Designing a minibinder for a Rickenella mellea lectin domain

The starting design is a 94-residue minibinder that lays two helices across the strands and loops of its target, a ricin B lectin domain-containing protein from Rickenella mellea. None of these binders has been made or tested; structures and binding effects alike are predictions.

Target sequence: MMIPQQPHITGELVPTARYRIQNVRWPLSYLELPDPNDGSEVISALDQNKKTQFWNVLDLGHGKHSIMNQGSAKYANSGPRGKDGSPIVGSSNVQELKITECSVKGTYTIGPTDGTLFWGLPDERVGAQLQLDAIPTERNLWLFIRVD

Starting binder sequence: DLIRILRAHARQIVHFALNGDEELVEAFAQGSVRLVKQMVREGNPANLREIRKILRYLEKEADKITNERIRKIIRRAIRKIKRLMREFGFAEAQ

Modelled complex:
Amino acid sequence: MMIPQQPHITGELVPTARYRIQNVRWPLSYLELPDPNDGSEVISALDQNKKTQFWNVLDLGHGKHSIMNQGSAKYANSGPRGKDGSPIVGSSNVQELKITECSVKGTYTIGPTDGTLFWGLPDERVGAQLQLDAIPTERNLWLFIRVD
Amino acid sequence: DLIRILRAHARQIVHFALNGDEELVEAFAQGSVRLVKQMVREGNPANLREIRKILRYLEKEADKITNERIRKIIRRAIRKIKRLMREFGFAEAQ
Repeated sequence: MMIPQQPHITGELVPTARYRIQNVRWPLSYLELPDPNDGSEVISALDQNKKTQFWNVLDLGHGKHSIMNQGSAKYANSGPRGKDGSPIVGSSNVQELKITECSVKGTYTIGPTDGTLFWGLPDERVGAQLQLDAIPTERNLWLFIRVD
Repeated sequence: DLIRILRAHARQIVHFALNGDEELVEAFAQGSVRLVKQMVREGNPANLREIRKILRYLEKEADKITNERIRKIIRRAIRKIKRLMREFGFAEAQ
């Protein structure tokens, strides 16, 4: 059964709003932070329209954003010394993130502000851990779908 | 840097408060308290002045919010931040 695609945003800037964040390579994969405890992993999940899958994206200016999970009010954070393979976790500490529209309109990369590492999924499994990748591919592209 | 993020949070609190979005006000209010906790742990006294400015902004804007539940959320966050700042200032009184 094919799940209908919801409209996603396009444009150079991601407006401050509440979003579901869907992977381009694996369209059934949405980002979720199911456990509110600090250090808990951000994972992929099937779309279940629940608050742990809703993300408050705040435009901080200059191409920088914060991303906060609606379910826990915890920030998505890859740590101060993130490198290839580092997990993204829920944290009480905010991280500034760079969100950049790619050549395919409406697809975006997400990562630390130095622009060298990118959020990605390792595969299509439900529960796959979100991680930083040094070499971006389609698995590092995201769609932002507004939540009303 | 955290001051810029906190200021952005405060603007969003007011924006969503004026639009009646209680859930987002709560989320950014919680985030603001956490940002202040982080700033207190870092121990930079210059941040106290900037946090006080942001609190004055929030107090002023909260007085304009007619939705009682939303106004209470904002005022509760202000109280929590003030408590954190007293603890920070008390620890520096040595």

The binder's first helix brings Arg4, Ile5 and His9 against a surface formed by target Leu58, Leu60, Tyr75, Val94 and Glu96. Along the second, binder Glu23 pairs with target Arg18 and Lys51, Phe28 rests on target Asn56 and Leu58, and Arg34, Leu35 and Gln38 reach the target's surface around Ala73 and Val94. This design is our first running best.

Q: Binder Arg4 hydrogen-bonds to the backbone of target Leu60 and forms a salt bridge with Glu96, while binder His9 touches target Leu58 and hydrogen-bonds to Tyr75. Is R4L+H9S neutral for binding?

A: No, it is predicted to be detrimental. The variant has no reliable placement on the target. Losing those polar links may be the cause, but we cannot apportion the blame.

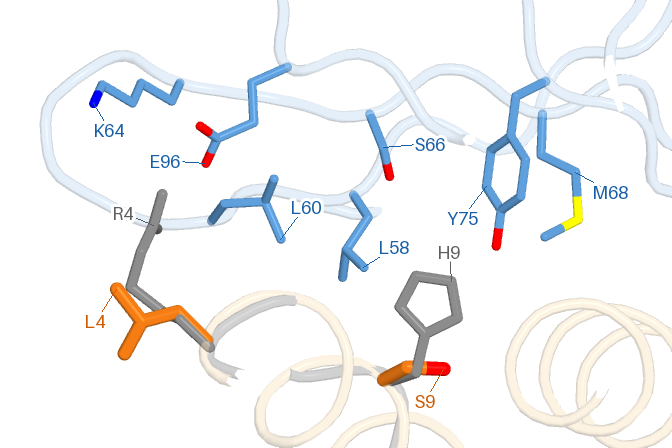
R4L+H9S laid onto the earlier pose, with old side chains gray, new ones orange, and target residues including Leu60, Tyr75 and Glu96 blue. Dashes in these pictures mark polar contacts in a single prediction; the description keeps to bonds found in a majority of the models.

Q: Binder Arg34 lies against target Ala73 and Lys74 and hydrogen-bonds to the backbone of Ser72 and Ala73. What is the net effect of changing it along with Arg4, in R4A+R34K?

A: A large loss in predicted binding, with no dependable pose. Alanine cannot make Arg4's polar bonds, and lysine offers fewer hydrogen-bond donors than arginine, so either could contribute.

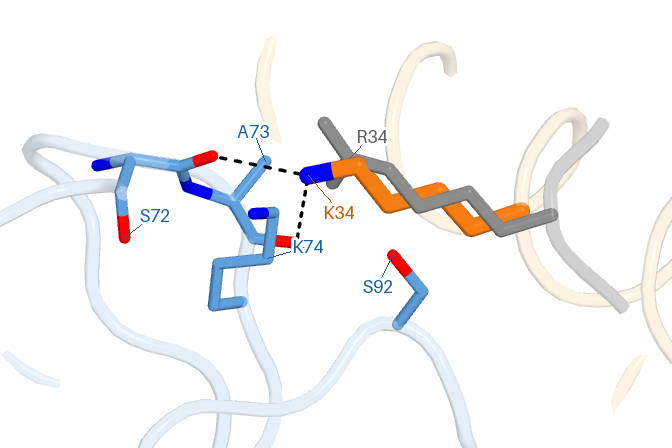
R34K beside target Ser72, Ala73, Lys74 and Ser92.

Q: Binder Ile5 sits among target Leu60, Val94 and Glu96. Would we regret ordering I5L?

A: Probably; predicted binding gets far worse, and the placement is uncertain. Leucine has the same atoms but branches farther from the backbone, which suggests that shape matters here as well as hydrophobicity.

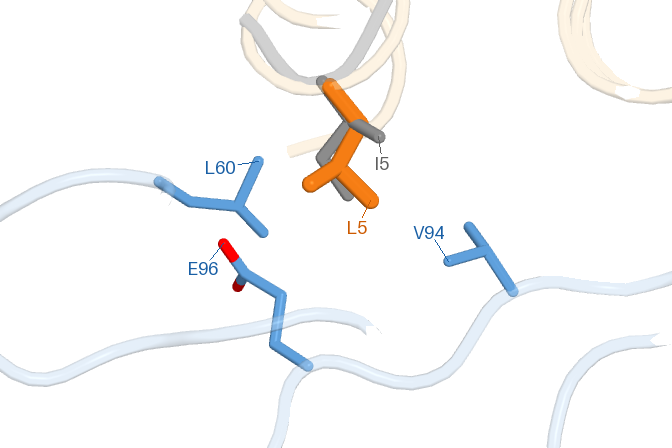
I5L laid onto the earlier pose, near target Leu60, Val94 and Glu96.

Q: Binder His9 bonds to target Tyr75, and binder Gln30 leans on target Ala73. If H9F+Q30Y were built, would it beat the running best?

A: Probably not; it is expected to fall far short, and no convincing pose emerges. Phenylalanine keeps a ring but gives up histidine's hydrogen bonding, a plausible cost, though the new tyrosine may also hurt.

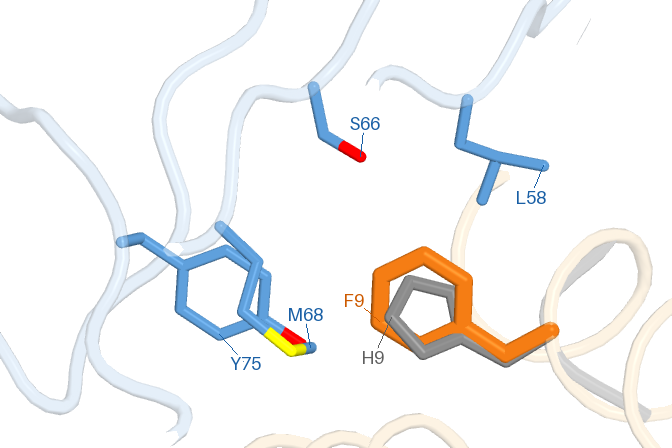
H9F laid onto the earlier pose, near target Leu58, Met68 and Tyr75.

Q: Return to binder Arg34, which holds the backbone of target Ser72 and Ala73. Is R34N a neutral change?

A: Yes, about neutral in the prediction, so we keep the starting design. Asn34 only grazes target Ala73 and Ser92. Perhaps removing a positive charge beside target Lys74 offsets the lost bonds.

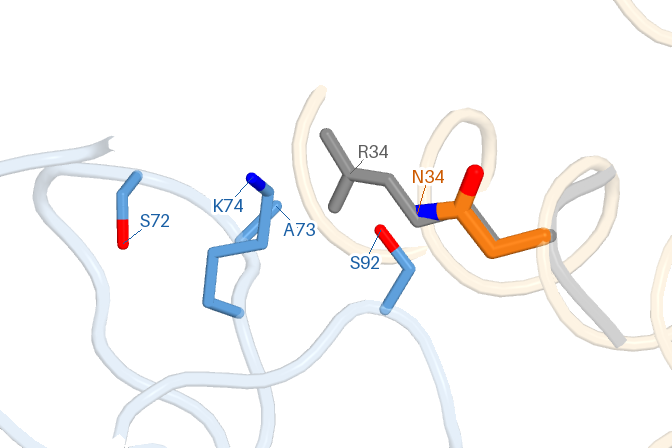
R34N beside target Ser72, Ala73, Lys74 and Ser92.

Q: Binder Ala27 hardly reaches target Asn56, Met68 and Ala73, while its neighbor Phe28 rests on target Asn56 and Leu58. What is the net effect of A27V+F28W?

A: A large predicted gain, making this the running best. Val27 meets target Gln70, and Trp28 adds target Met68 to the old ring's partners. Binder Leu24 also settles against Gln70, while binder His9, Gln12 and Glu23 lose contacts with target Leu58, Thr16 and Arg18, respectively. The larger side chains probably fill the interface better, though neither can claim the credit alone.

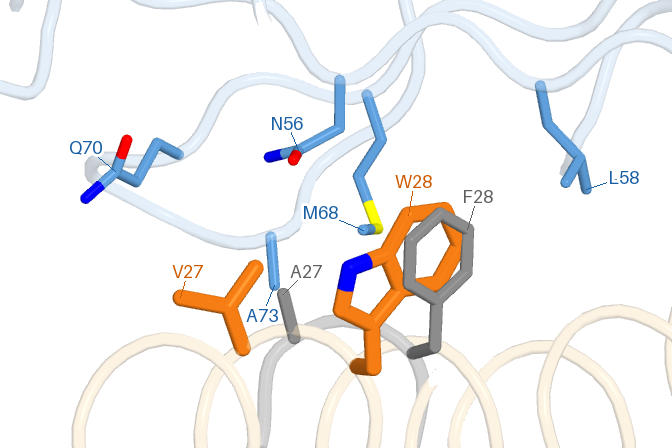
A27V+F28W with target Asn56, Leu58, Met68, Gln70 and Ala73.

Q: Binder His9 still presses against target Tyr75 and hydrogen-bonds to it. Is H9K an order we would regret?

A: Probably; computed binding drops sharply, leaving no trustworthy pose. Lysine can donate hydrogen bonds, but a flexible, charged chain seems a poor substitute for a compact ring.

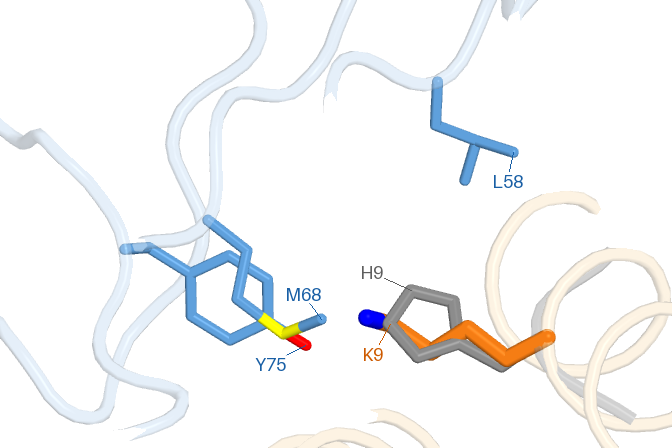
H9K laid onto the earlier pose, near target Leu58, Met68 and Tyr75.

Q: Binder Ala8 touches target Leu58. Assuming A8L were built, would it outdo the running best?

A: Most likely, yes; predicted binding improves, and we carry it forward. Leu8 reaches both Leu58 and Leu60 of the target, probably shielding more of this hydrophobic patch from water than a methyl group can.

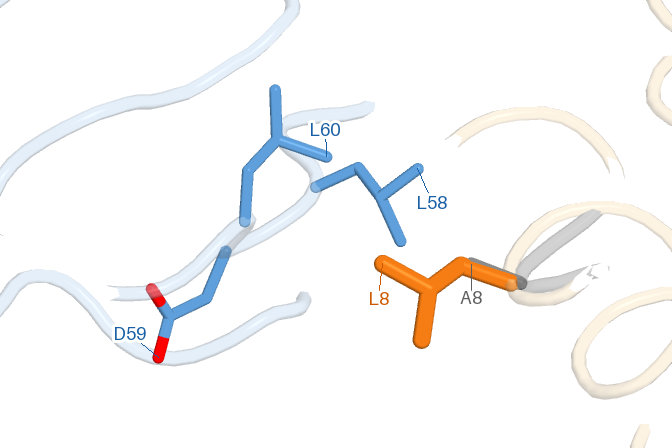
A8L beside target Leu58, Asp59 and Leu60.

Q: Binder Asp1 brushes target Glu96, and binder Arg4 bonds to the backbone of target Leu60. Is D1R+R4F neutral as far as binding goes?

A: Yes, it is predicted to be about neutral and is not kept. Arg1 takes over the backbone bond and forms a salt bridge with Glu96, while Phe4 lies on Leu60. The new arginine may simply compensate for the old one.

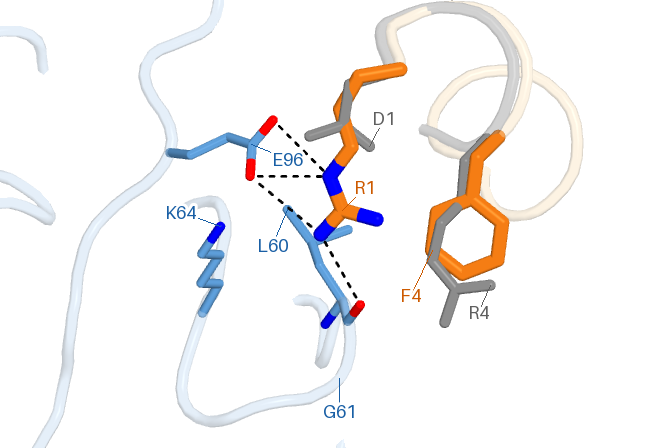
D1R+R4F with target Leu60, Gly61, Lys64 and Glu96.

Q: What is the net effect of D1S, which removes the binder's negative charge at its glancing contact with target Glu96?

A: Essentially none is predicted, and Asp1 stays. Ser1 makes equally little contact, suggesting that any repulsion at this end of the chain costs little.

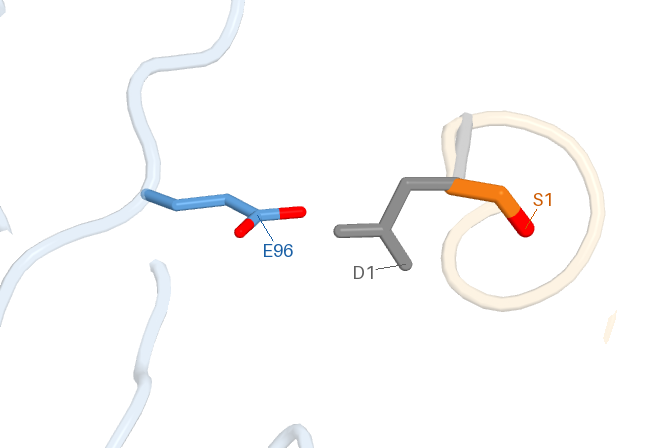
D1S beside target Glu96.

Q: Binder Glu23 forms a salt bridge with target Lys51 and a hydrogen bond with Gln70. Would we be sorry to have ordered E23V?

A: Probably; modelled binding gets worse. Val23 only skims Gln70, and the likely reason for the loss is that a short hydrocarbon can satisfy neither polar partner.

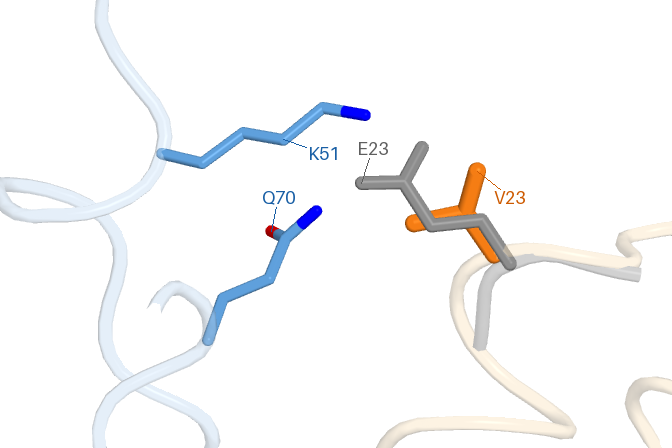
E23V with target Lys51 and Gln70.

Q: Binder Arg4 and His9 hydrogen-bond to the target's Leu60 backbone and Tyr75, respectively. If we built R4V+H9L, would it beat the running best?

A: Probably not; it is predicted to fall far behind. Val4 finds no steady partner, and Leu9 touches target Leu58 instead of Tyr75. Binder Ile5 also loses target Glu96, and binder Leu24 loses target Gln70. This fits a need for histidine at position 9, although Val4 may share the blame.

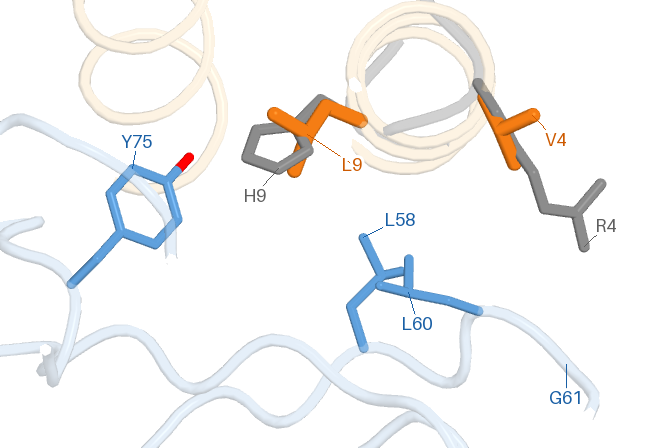
R4V+H9L with target Leu58, Leu60, Gly61 and Tyr75.

Q: Binder Leu24 rests on target Arg18 and Gln70, while binder Gln38 touches target Asn93 and bonds to the backbone of Val94. Is L24M+Q38V a neutral change?

A: No, it is computed to be strongly detrimental. Met24 keeps only Arg18, Val38 scarcely reaches target Ser92 and Asn93, and binder Ile5 slips off target Glu96. The lost hydrogen bond and the lost packing on Gln70 are both plausible causes.

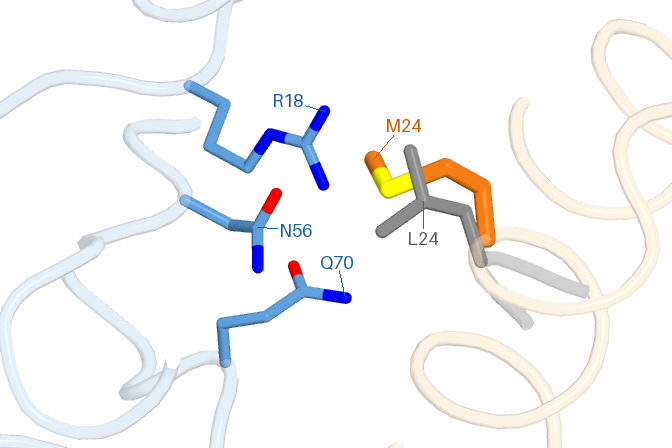
L24M beside target Arg18, Asn56 and Gln70.

Q: Binder Leu35 sits against target Val94. What is the net effect of altering the running best with L35I?

A: A predicted gain, and this variant becomes the running best. Ile35 keeps Val94 and adds target Tyr75, probably because branching nearer the backbone puts a methyl group within reach of the ring. Binder Ile5 loses target Glu96 here too, so that contact seems dispensable.

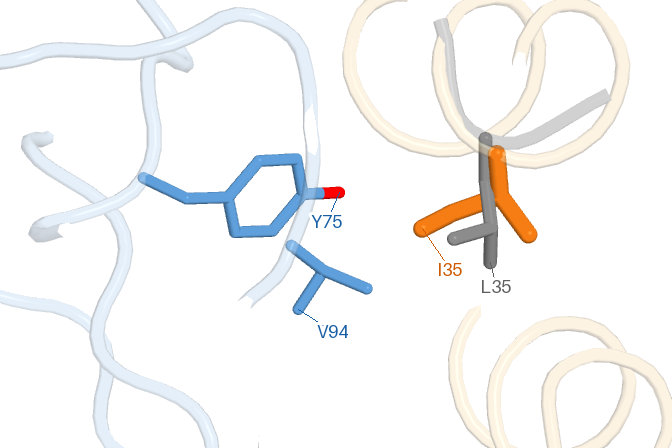
L35I with target Tyr75 and Val94.

Q: Binder Gln30 leans on target Ala73. Would we regret ordering Q30R?

A: Not really; expected binding is about the same, and Gln30 stays. Arg30 keeps Ala73 and adds a hydrogen bond to the backbone of target Ser72. The contacts do not explain why this brings no gain.

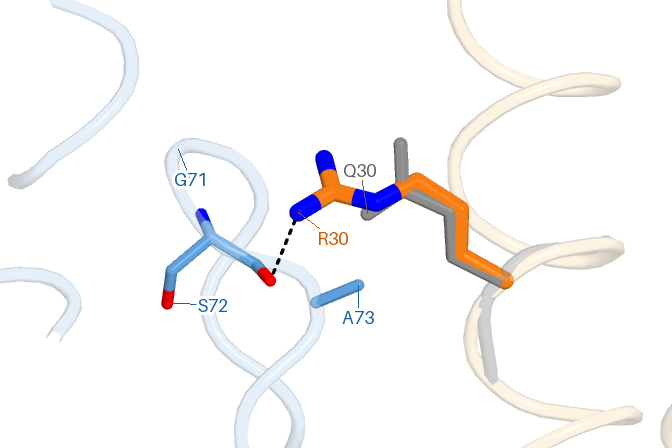
Q30R beside target Gly71, Ser72 and Ala73.

Q: Binder Ile5 now rests on target Leu60. Assuming I5A were built, would it bind better than the running best?

A: Probably not; it is predicted to be far weaker. The binder adopts a different pose, with Ala5 faintly touching target Pro136 and Thr137. Isoleucine's bulk may be needed to seat the first helix.

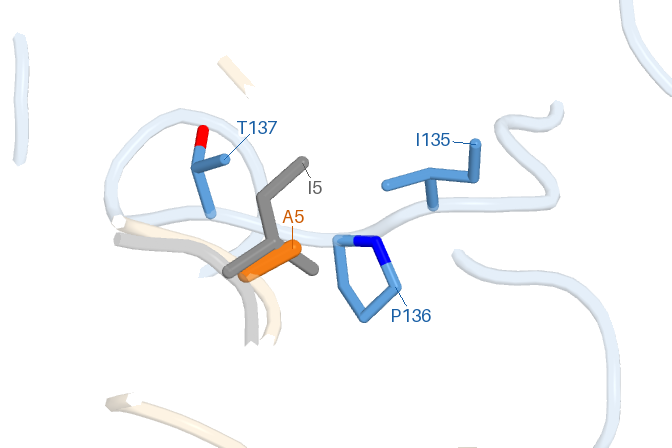
I5A with the old binder laid onto the new pose, near target Ile135, Pro136 and Thr137.

Q: Binder Gly31 hydrogen-bonds through its backbone to target Tyr75. Is G31Y neutral for binding?

A: No, it is predicted to be highly detrimental, and no reliable pose is found. Glycine probably lets the helix approach Tyr75 so closely that a large ring has no room.

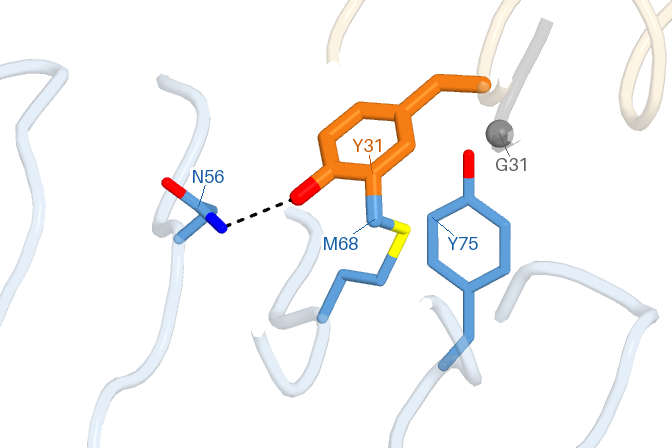
G31Y with target Asn56, Met68 and Tyr75.

The best design overall carries A8L+A27V+F28W+L35I. It is predicted to bind far better than the start, with a confidently modelled interface.

Final binder sequence: DLIRILRLHARQIVHFALNGDEELVEVWAQGSVRIVKQMVREGNPANLREIRKILRYLEKEADKITNERIRKIIRRAIRKIKRLMREFGFAEAQ

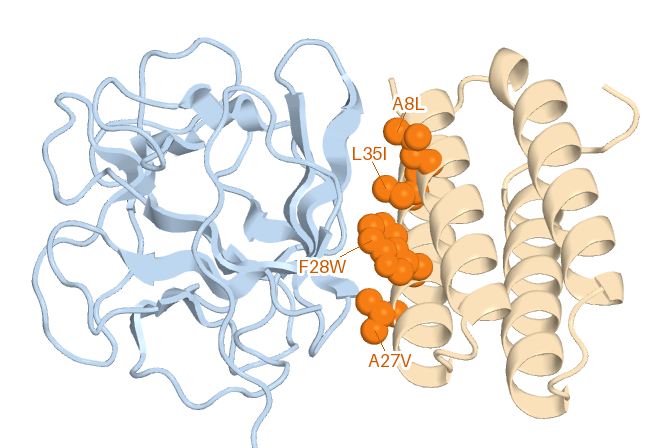
The final complex, with the target pale blue, the binder pale orange and the side chains of A8L+A27V+F28W+L35I as orange spheres.

So what does this target want from a binder? The predictions favor closely fitted hydrophobic side chains: leucine at binder position 8 over target Leu58 and Leu60, isoleucine at 5 on target Leu60, and isoleucine at 35 against target Tyr75 and Val94. Valine at 27 and tryptophan at 28 are favored as a pair, covering the target around Leu58, Met68 and Gln70.

They also favor keeping particular polar contacts. Binder His9 and the Gly31 backbone both engage target Tyr75, and binder Glu23 suits target Lys51 and Gln70. Keeping binder Arg4, Leu24 and Gln38 is prudent, although none is ever changed alone. Positions 1, 30 and 34 tolerate some polar replacements without predicted benefit.

The predictions argue against shrinking or reshaping binder Ile5, replacing His9, making position 23 hydrophobic, or putting a bulky side chain at position 31.